Designing an antibody Fv against an ArsR family transcriptional regulator

The surface this antibody covers is a patch of helices, loops and strand on an ArsR family transcriptional regulator from the Bacteroidota/Chlorobiota group. It mixes charged side chains, aromatic rings and exposed backbone. All structures and effects on binding described here are computed, and none has been measured.

Target sequence: MNLRIATEIGKCLSNKIRFQILEWLKEPEKHFPPHETLKHFNDGVCVTYIQEKTGLSQSTISTYLTNMEKCGLLISTRHGKWSYLKRNEATIKAFTEYLT

Starting design: VH: QVQLVQSGAEVKKPGASVKVSCKASGYTEDSYRISWVRQAPGQGIEWMGWINYEIGEANYAQKVQGRVTMTTDRSTSTAYMDLRSLRSDDTAVYYCARYFFVPDPETGRMIRMLVWGQGTTVTVSS VL: DVVMTQSPLSLPVTLGQPASISCRSSQSFVDDEGDLFINWFQQRPGQSPRRLIYKVSYRSSGVPDRFSGSGSGTDFTLKISRVEAEDVGFYYCMQRNFDALTFGGGTKVEIK

Residues are numbered sequentially along each chain. At the start, the heavy chain covers target K16 and I17, the stretch from E52 to S57, and residues K30 to P34. The light chain meets the target's H35 to L38 loop, the helix bearing T48 to E52, and W82 and Y84 on a strand. Each design is compared with the baseline, the best design up to that point.

The first design combines heavy-chain S31D/E54D with light-chain E33Y/D35N and is predicted to diminish binding sharply. It yields no reliable pose, so new contacts cannot be read. In the baseline, light-chain E33 hydrogen-bonds to the backbone of target E36, T37 and L38. A tyrosine would probably struggle to replace it, though any of the changes could be responsible.

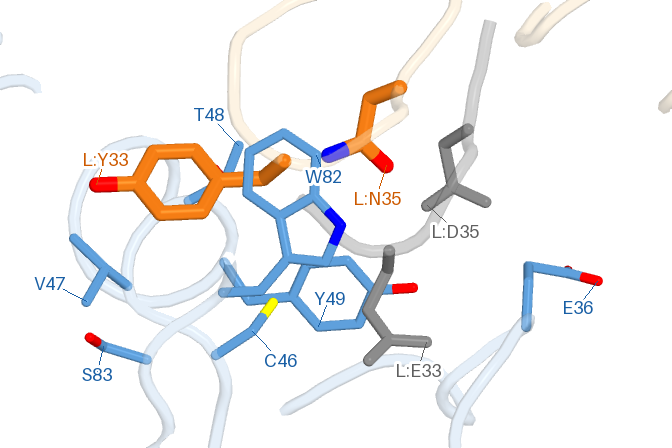
Light-chain E33Y/D35N laid onto the earlier pose near target E36, Y49 and W82, with old side chains gray, new ones orange and target residues blue. These views use one predicted model apiece and draw its polar contacts as dashes; only those that persist from model to model count as bonds in the text.

Heavy-chain S31G with light-chain D32S/E33D/D35Y is predicted to boost binding. On the light chain, S32 retains the hydrogen bond to target T48, and the shorter D33 still bonds to the loop backbone and Y84. Y35 gives up a hydrogen bond to target Y49 but rests against E36, where the aspartate had put like charges together. Relief of that repulsion may contribute, but no change is isolated. This becomes the baseline.

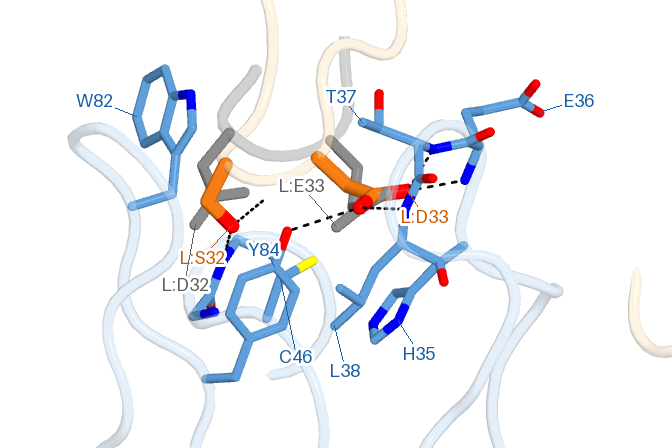
Light-chain E33D and D32S beside target E36, T37, L38, T48 and W82.

With heavy-chain E29D/I55W, predicted binding is much weaker. The shortened acid loses its hydrogen bond to target H31. The tryptophan leaves target L56, where isoleucine sat, and lies on K16 and I17, apparently displacing heavy-chain E54.

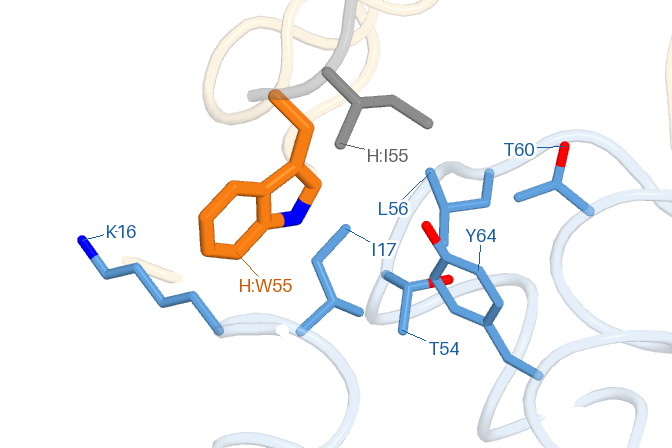
Heavy-chain I55W near target K16, I17 and L56.

Heavy-chain Y32E/E54D plus light-chain D31S/D99I is expected to hurt badly, and the complex cannot be placed with confidence. The changes put at risk the salt bridge from heavy-chain E54 to target K16 and the hydrogen bond from light-chain D99 to the backbone of target Q58. Aspartate has less reach than glutamate, and an isoleucine side chain cannot hydrogen-bond.

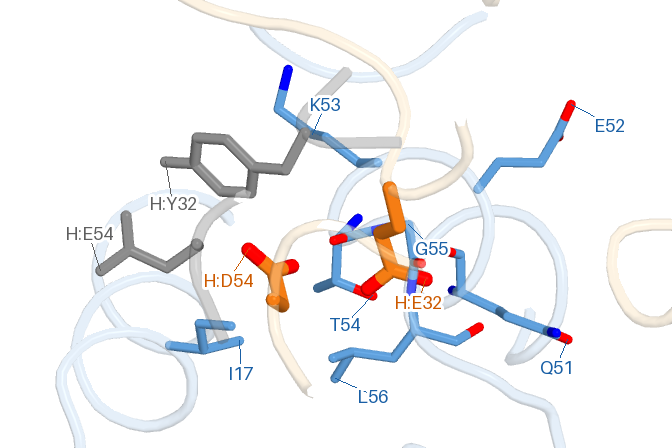
Heavy-chain Y32E/E54D laid onto the earlier pose near target I17, K53 and T54.

Heavy-chain Y99F alone makes predicted binding stronger. Neither ring touches the target steadily, and the small shifts elsewhere do not explain the gain. Removing the hydroxyl may help seat CDR-H3 within the antibody. The change is carried forward.

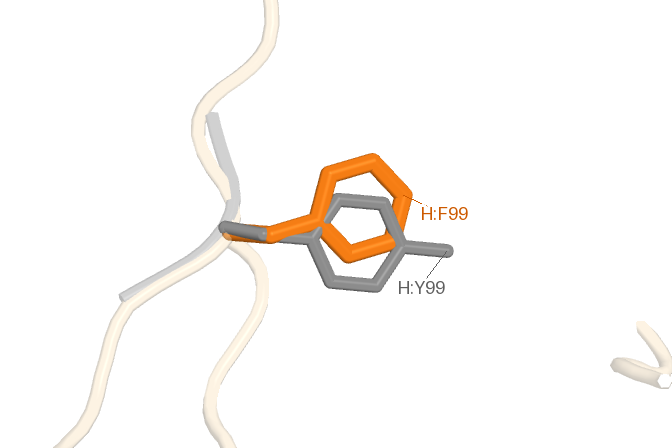
Heavy-chain Y99F, with no target residue near enough to draw.

The design with heavy-chain Y32L/N52V and light-chain D33Y/Y58K is predicted to diminish binding greatly. Valine lies against target G55 and L56 but lacks asparagine's hydrogen bonds to the T54 and G55 backbone. Light-chain Y33 similarly trades bonds to the target's E36 and T37 backbone for packing, and K58 loses the tyrosine's hold on E36. Nonpolar contact seems a poor substitute at these polar sites.

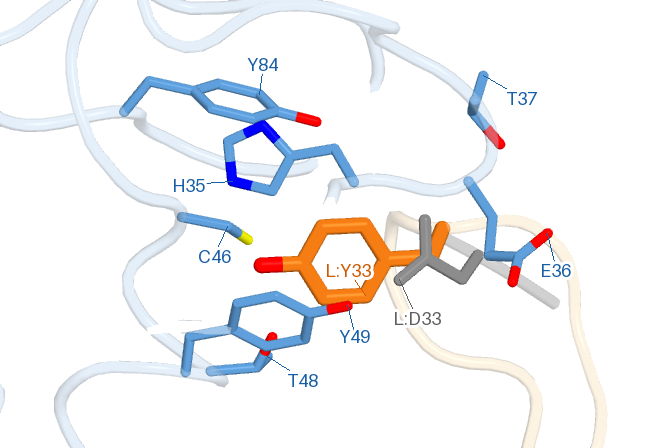
Light-chain D33Y among target H35, E36, C46 and Y49.

Light-chain L36I leaves predicted binding about the same. Neither isomer makes steady contact with the target. Light-chain S32 gains contact with target T48 while a few other contacts fade, and the baseline keeps leucine.

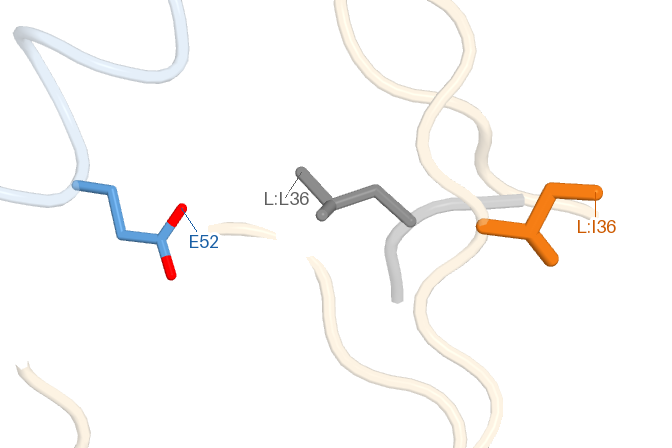
Light-chain L36I near target E52.

Pairing heavy-chain N52F with light-chain F98Y is expected to hurt severely, and no dependable pose emerges. Phenylalanine cannot supply the backbone hydrogen bonds of heavy-chain N52. Light-chain F98 sits among target T48, Q51, Q58 and W82, where an added hydroxyl might not fit. Either change could account for the loss.

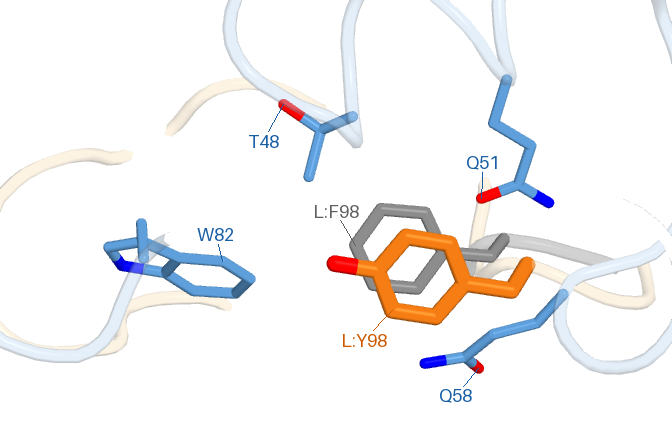
Light-chain F98Y laid onto the earlier pose among target T48, Q51, Q58 and W82.

For heavy-chain M110W with light-chain L36M, predicted binding is weaker. The tryptophan still meets target K30, F32 and P33 but misses H31, and neighboring heavy-chain F101 and R112 lose packing on the same loop. Flexible methionine may follow this surface better than a rigid ring. Light-chain position 36 stays clear of the target.

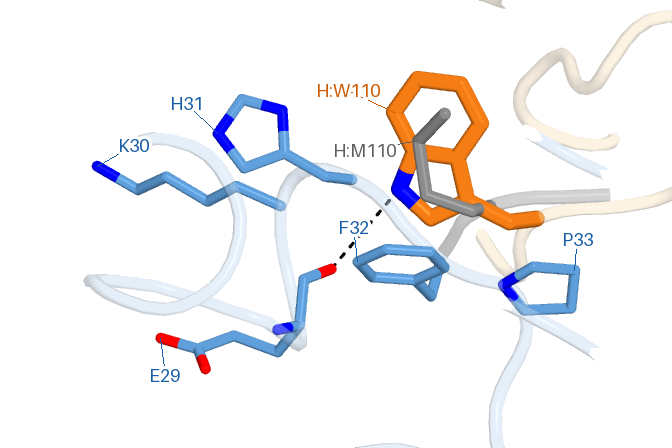
Heavy-chain M110W beside target K30, H31, F32 and P33.

Heavy-chain E29V/Y32W together with light-chain Y58E/F98L is predicted to diminish binding. Heavy-chain W32 gains packing on target I17, Q20, W24 and T54, but the light chain gives up ground. Its L98 no longer reaches target Q58 or W82, and its E58 loses touch with E36, as might be expected of two acids.

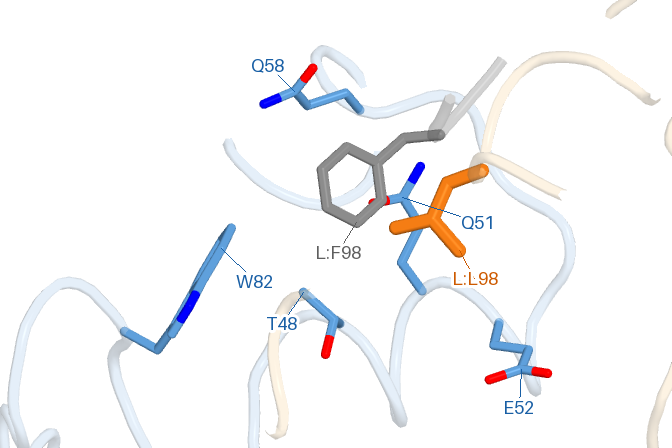
Light-chain F98L near target T48, Q51, Q58 and W82.

Heavy-chain F101Y with light-chain D33T is expected to hurt. The tyrosine keeps target P33 and K53 but loses F32 and E52. Threonine retains a backbone-to-backbone bond with target E36 while losing the bonds to T37 and Y49, which suggests that the carboxylate suits this loop better.

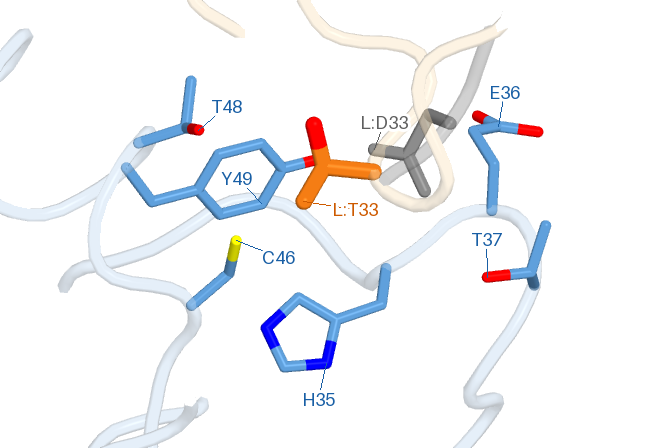
Light-chain D33T beside target H35, E36, T37 and Y49.

Predicted binding is far weaker with heavy-chain W50N. Tryptophan lies against target S57, whereas asparagine makes no lasting contact. Light-chain F98 also loses its backbone bond to target Q51 and its packing on Q58, so the large ring may brace the neighboring light-chain loop as well.

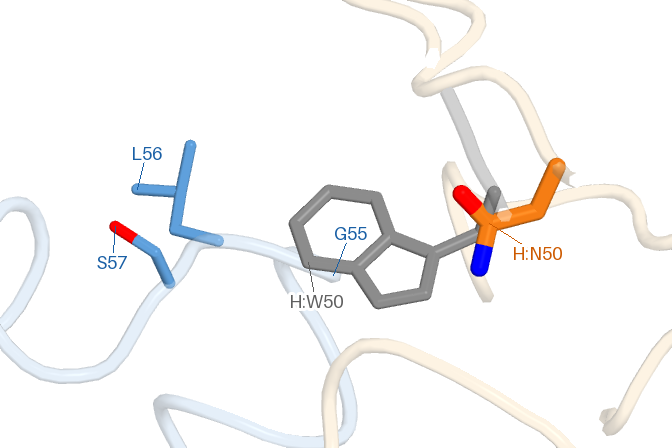
Heavy-chain W50N near target G55, L56 and S57.

Heavy-chain Y32Q with light-chain R96K is predicted to boost binding. The changed residues do not explain why: glutamine only grazes target T54, and lysine gives up arginine's salt bridge to target E52. The benefit may be indirect, since heavy-chain G31 gains a backbone bond with target K53 and light-chain D33 now reaches the backbone of L38. Both changes enter the baseline.

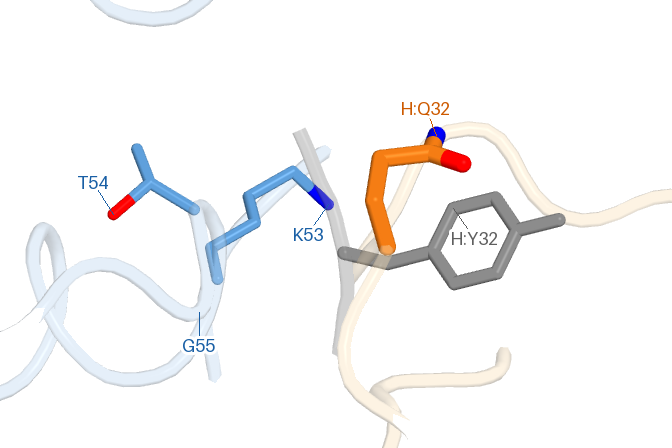
Heavy-chain Y32Q near target K53, T54 and G55.

Light-chain G34R/K96R is expected to hurt. R96 restores the salt bridge to target E52, while R34 finds no steady partner where glycine had brushed target T48 and W82. The loop may need glycine's flexibility, although the two effects cannot be separated. Regaining the salt bridge is not enough here.

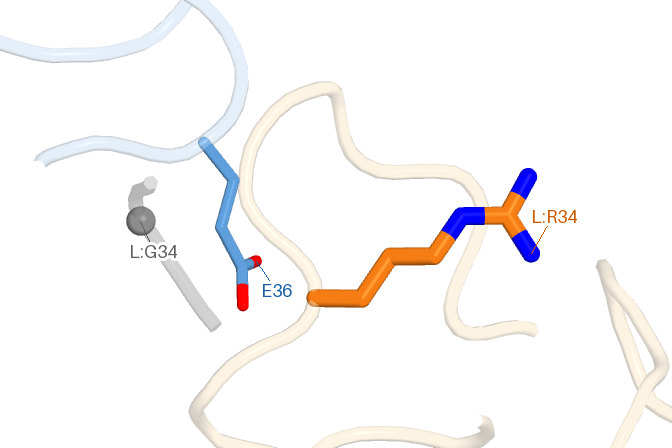
Light-chain G34R near target E36, with the old binder laid onto the new pose.

On its own, heavy-chain E29V makes predicted binding weaker. In this baseline the glutamate packs on target W24, hydrogen-bonds to H31 and forms a salt bridge with K53. Valine does none of this, and the backbone bond from heavy-chain G31 to target K53 also goes. Both length and charge probably matter.

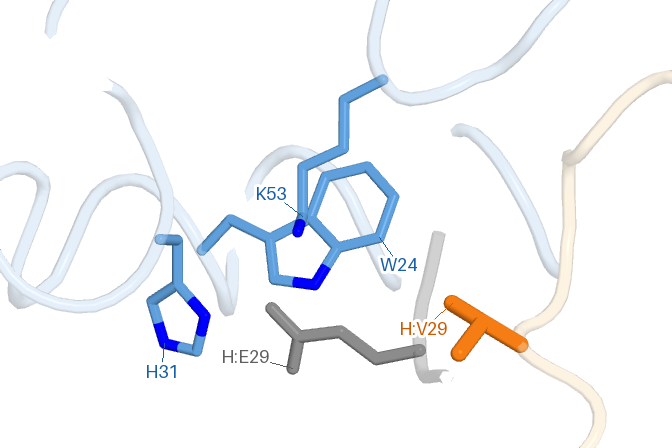
Heavy-chain E29V near target W24, H31 and K53.

Light-chain K96H is predicted to diminish binding steeply. Both side chains merely skim target E52, so direct contact explains little. Histidine is shorter and mostly neutral, which may suit this acidic neighborhood less than lysine or arginine. Hydrogen bonds from heavy-chain G31 and light-chain Y58 to the target also disappear.

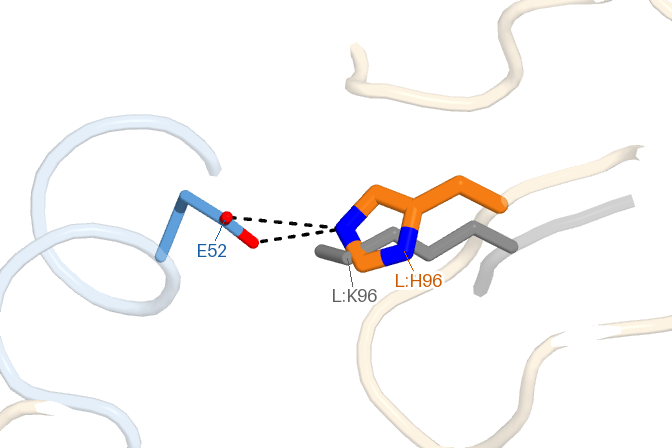
Light-chain K96H near target E52.

With heavy-chain F101H and light-chain G34L, predicted binding is much weaker. Histidine loses target F32 and E52, as tyrosine did, hinting that a more polar ring fits poorly. Leucine adds packing on target T48 and W82, but the adjacent light-chain D33 loses packing on E36. The cost cannot be assigned to either change alone.

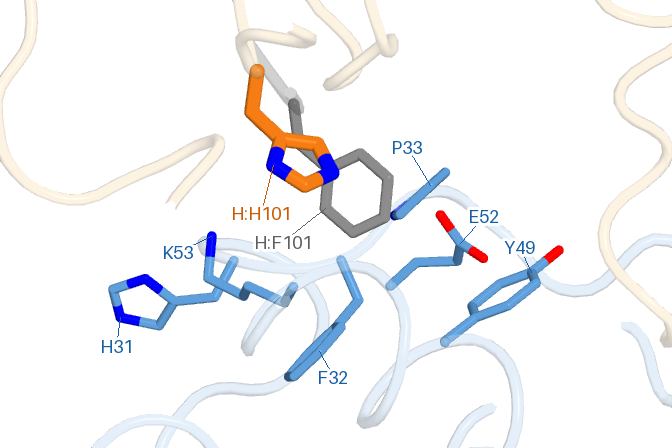
Heavy-chain F101H among target F32, P33, E52 and K53.

The best design overall carries heavy-chain S31G/Y32Q/Y99F and light-chain D32S/E33D/D35Y/R96K. Its modelled interface is confident, and its predicted binding is far stronger than that of the starting design.

Final design: VH: QVQLVQSGAEVKKPGASVKVSCKASGYTEDGQRISWVRQAPGQGIEWMGWINYEIGEANYAQKVQGRVTMTTDRSTSTAYMDLRSLRSDDTAVYYCARFFFVPDPETGRMIRMLVWGQGTTVTVSS VL: DVVMTQSPLSLPVTLGQPASISCRSSQSFVDSDGYLFINWFQQRPGQSPRRLIYKVSYRSSGVPDRFSGSGSGTDFTLKISRVEAEDVGFYYCMQKNFDALTFGGGTKVEIK

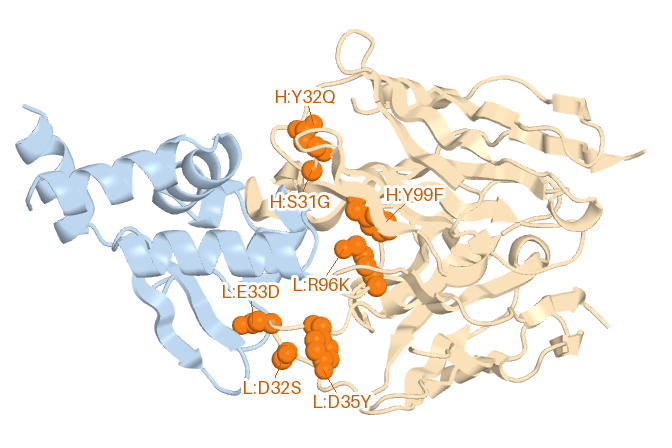
The final complex, with the target pale blue, the binder pale orange and side chains that differ from the start as orange spheres.

For this target, the predictions favor polar side chains against exposed backbone: aspartate at light-chain 33 for the target's E36 to L38 loop, and asparagine at heavy-chain 52 for T54 and G55. They favor long acids at heavy-chain 29 and 54, facing target K53 and K16, and tyrosine at light-chain 58 against E36. Packing comes from heavy-chain W50 on target S57, heavy-chain F101 and M110 around target F32 and P33, and light-chain F98 between target Q51 and W82. Lysine at light-chain 96 and phenylalanine at heavy-chain 99 are preferred despite little or no direct contact.

Single changes support heavy-chain E29, W50 and F99, and lysine over histidine at light-chain 96; the other preferences are inferred from grouped changes. The predictions argue against trading backbone hydrogen bonds for bulk, shortening the heavy-chain glutamates, shrinking the aromatic anchors or making them more polar, placing acids beside target E36, and putting a large side chain in place of light-chain G34.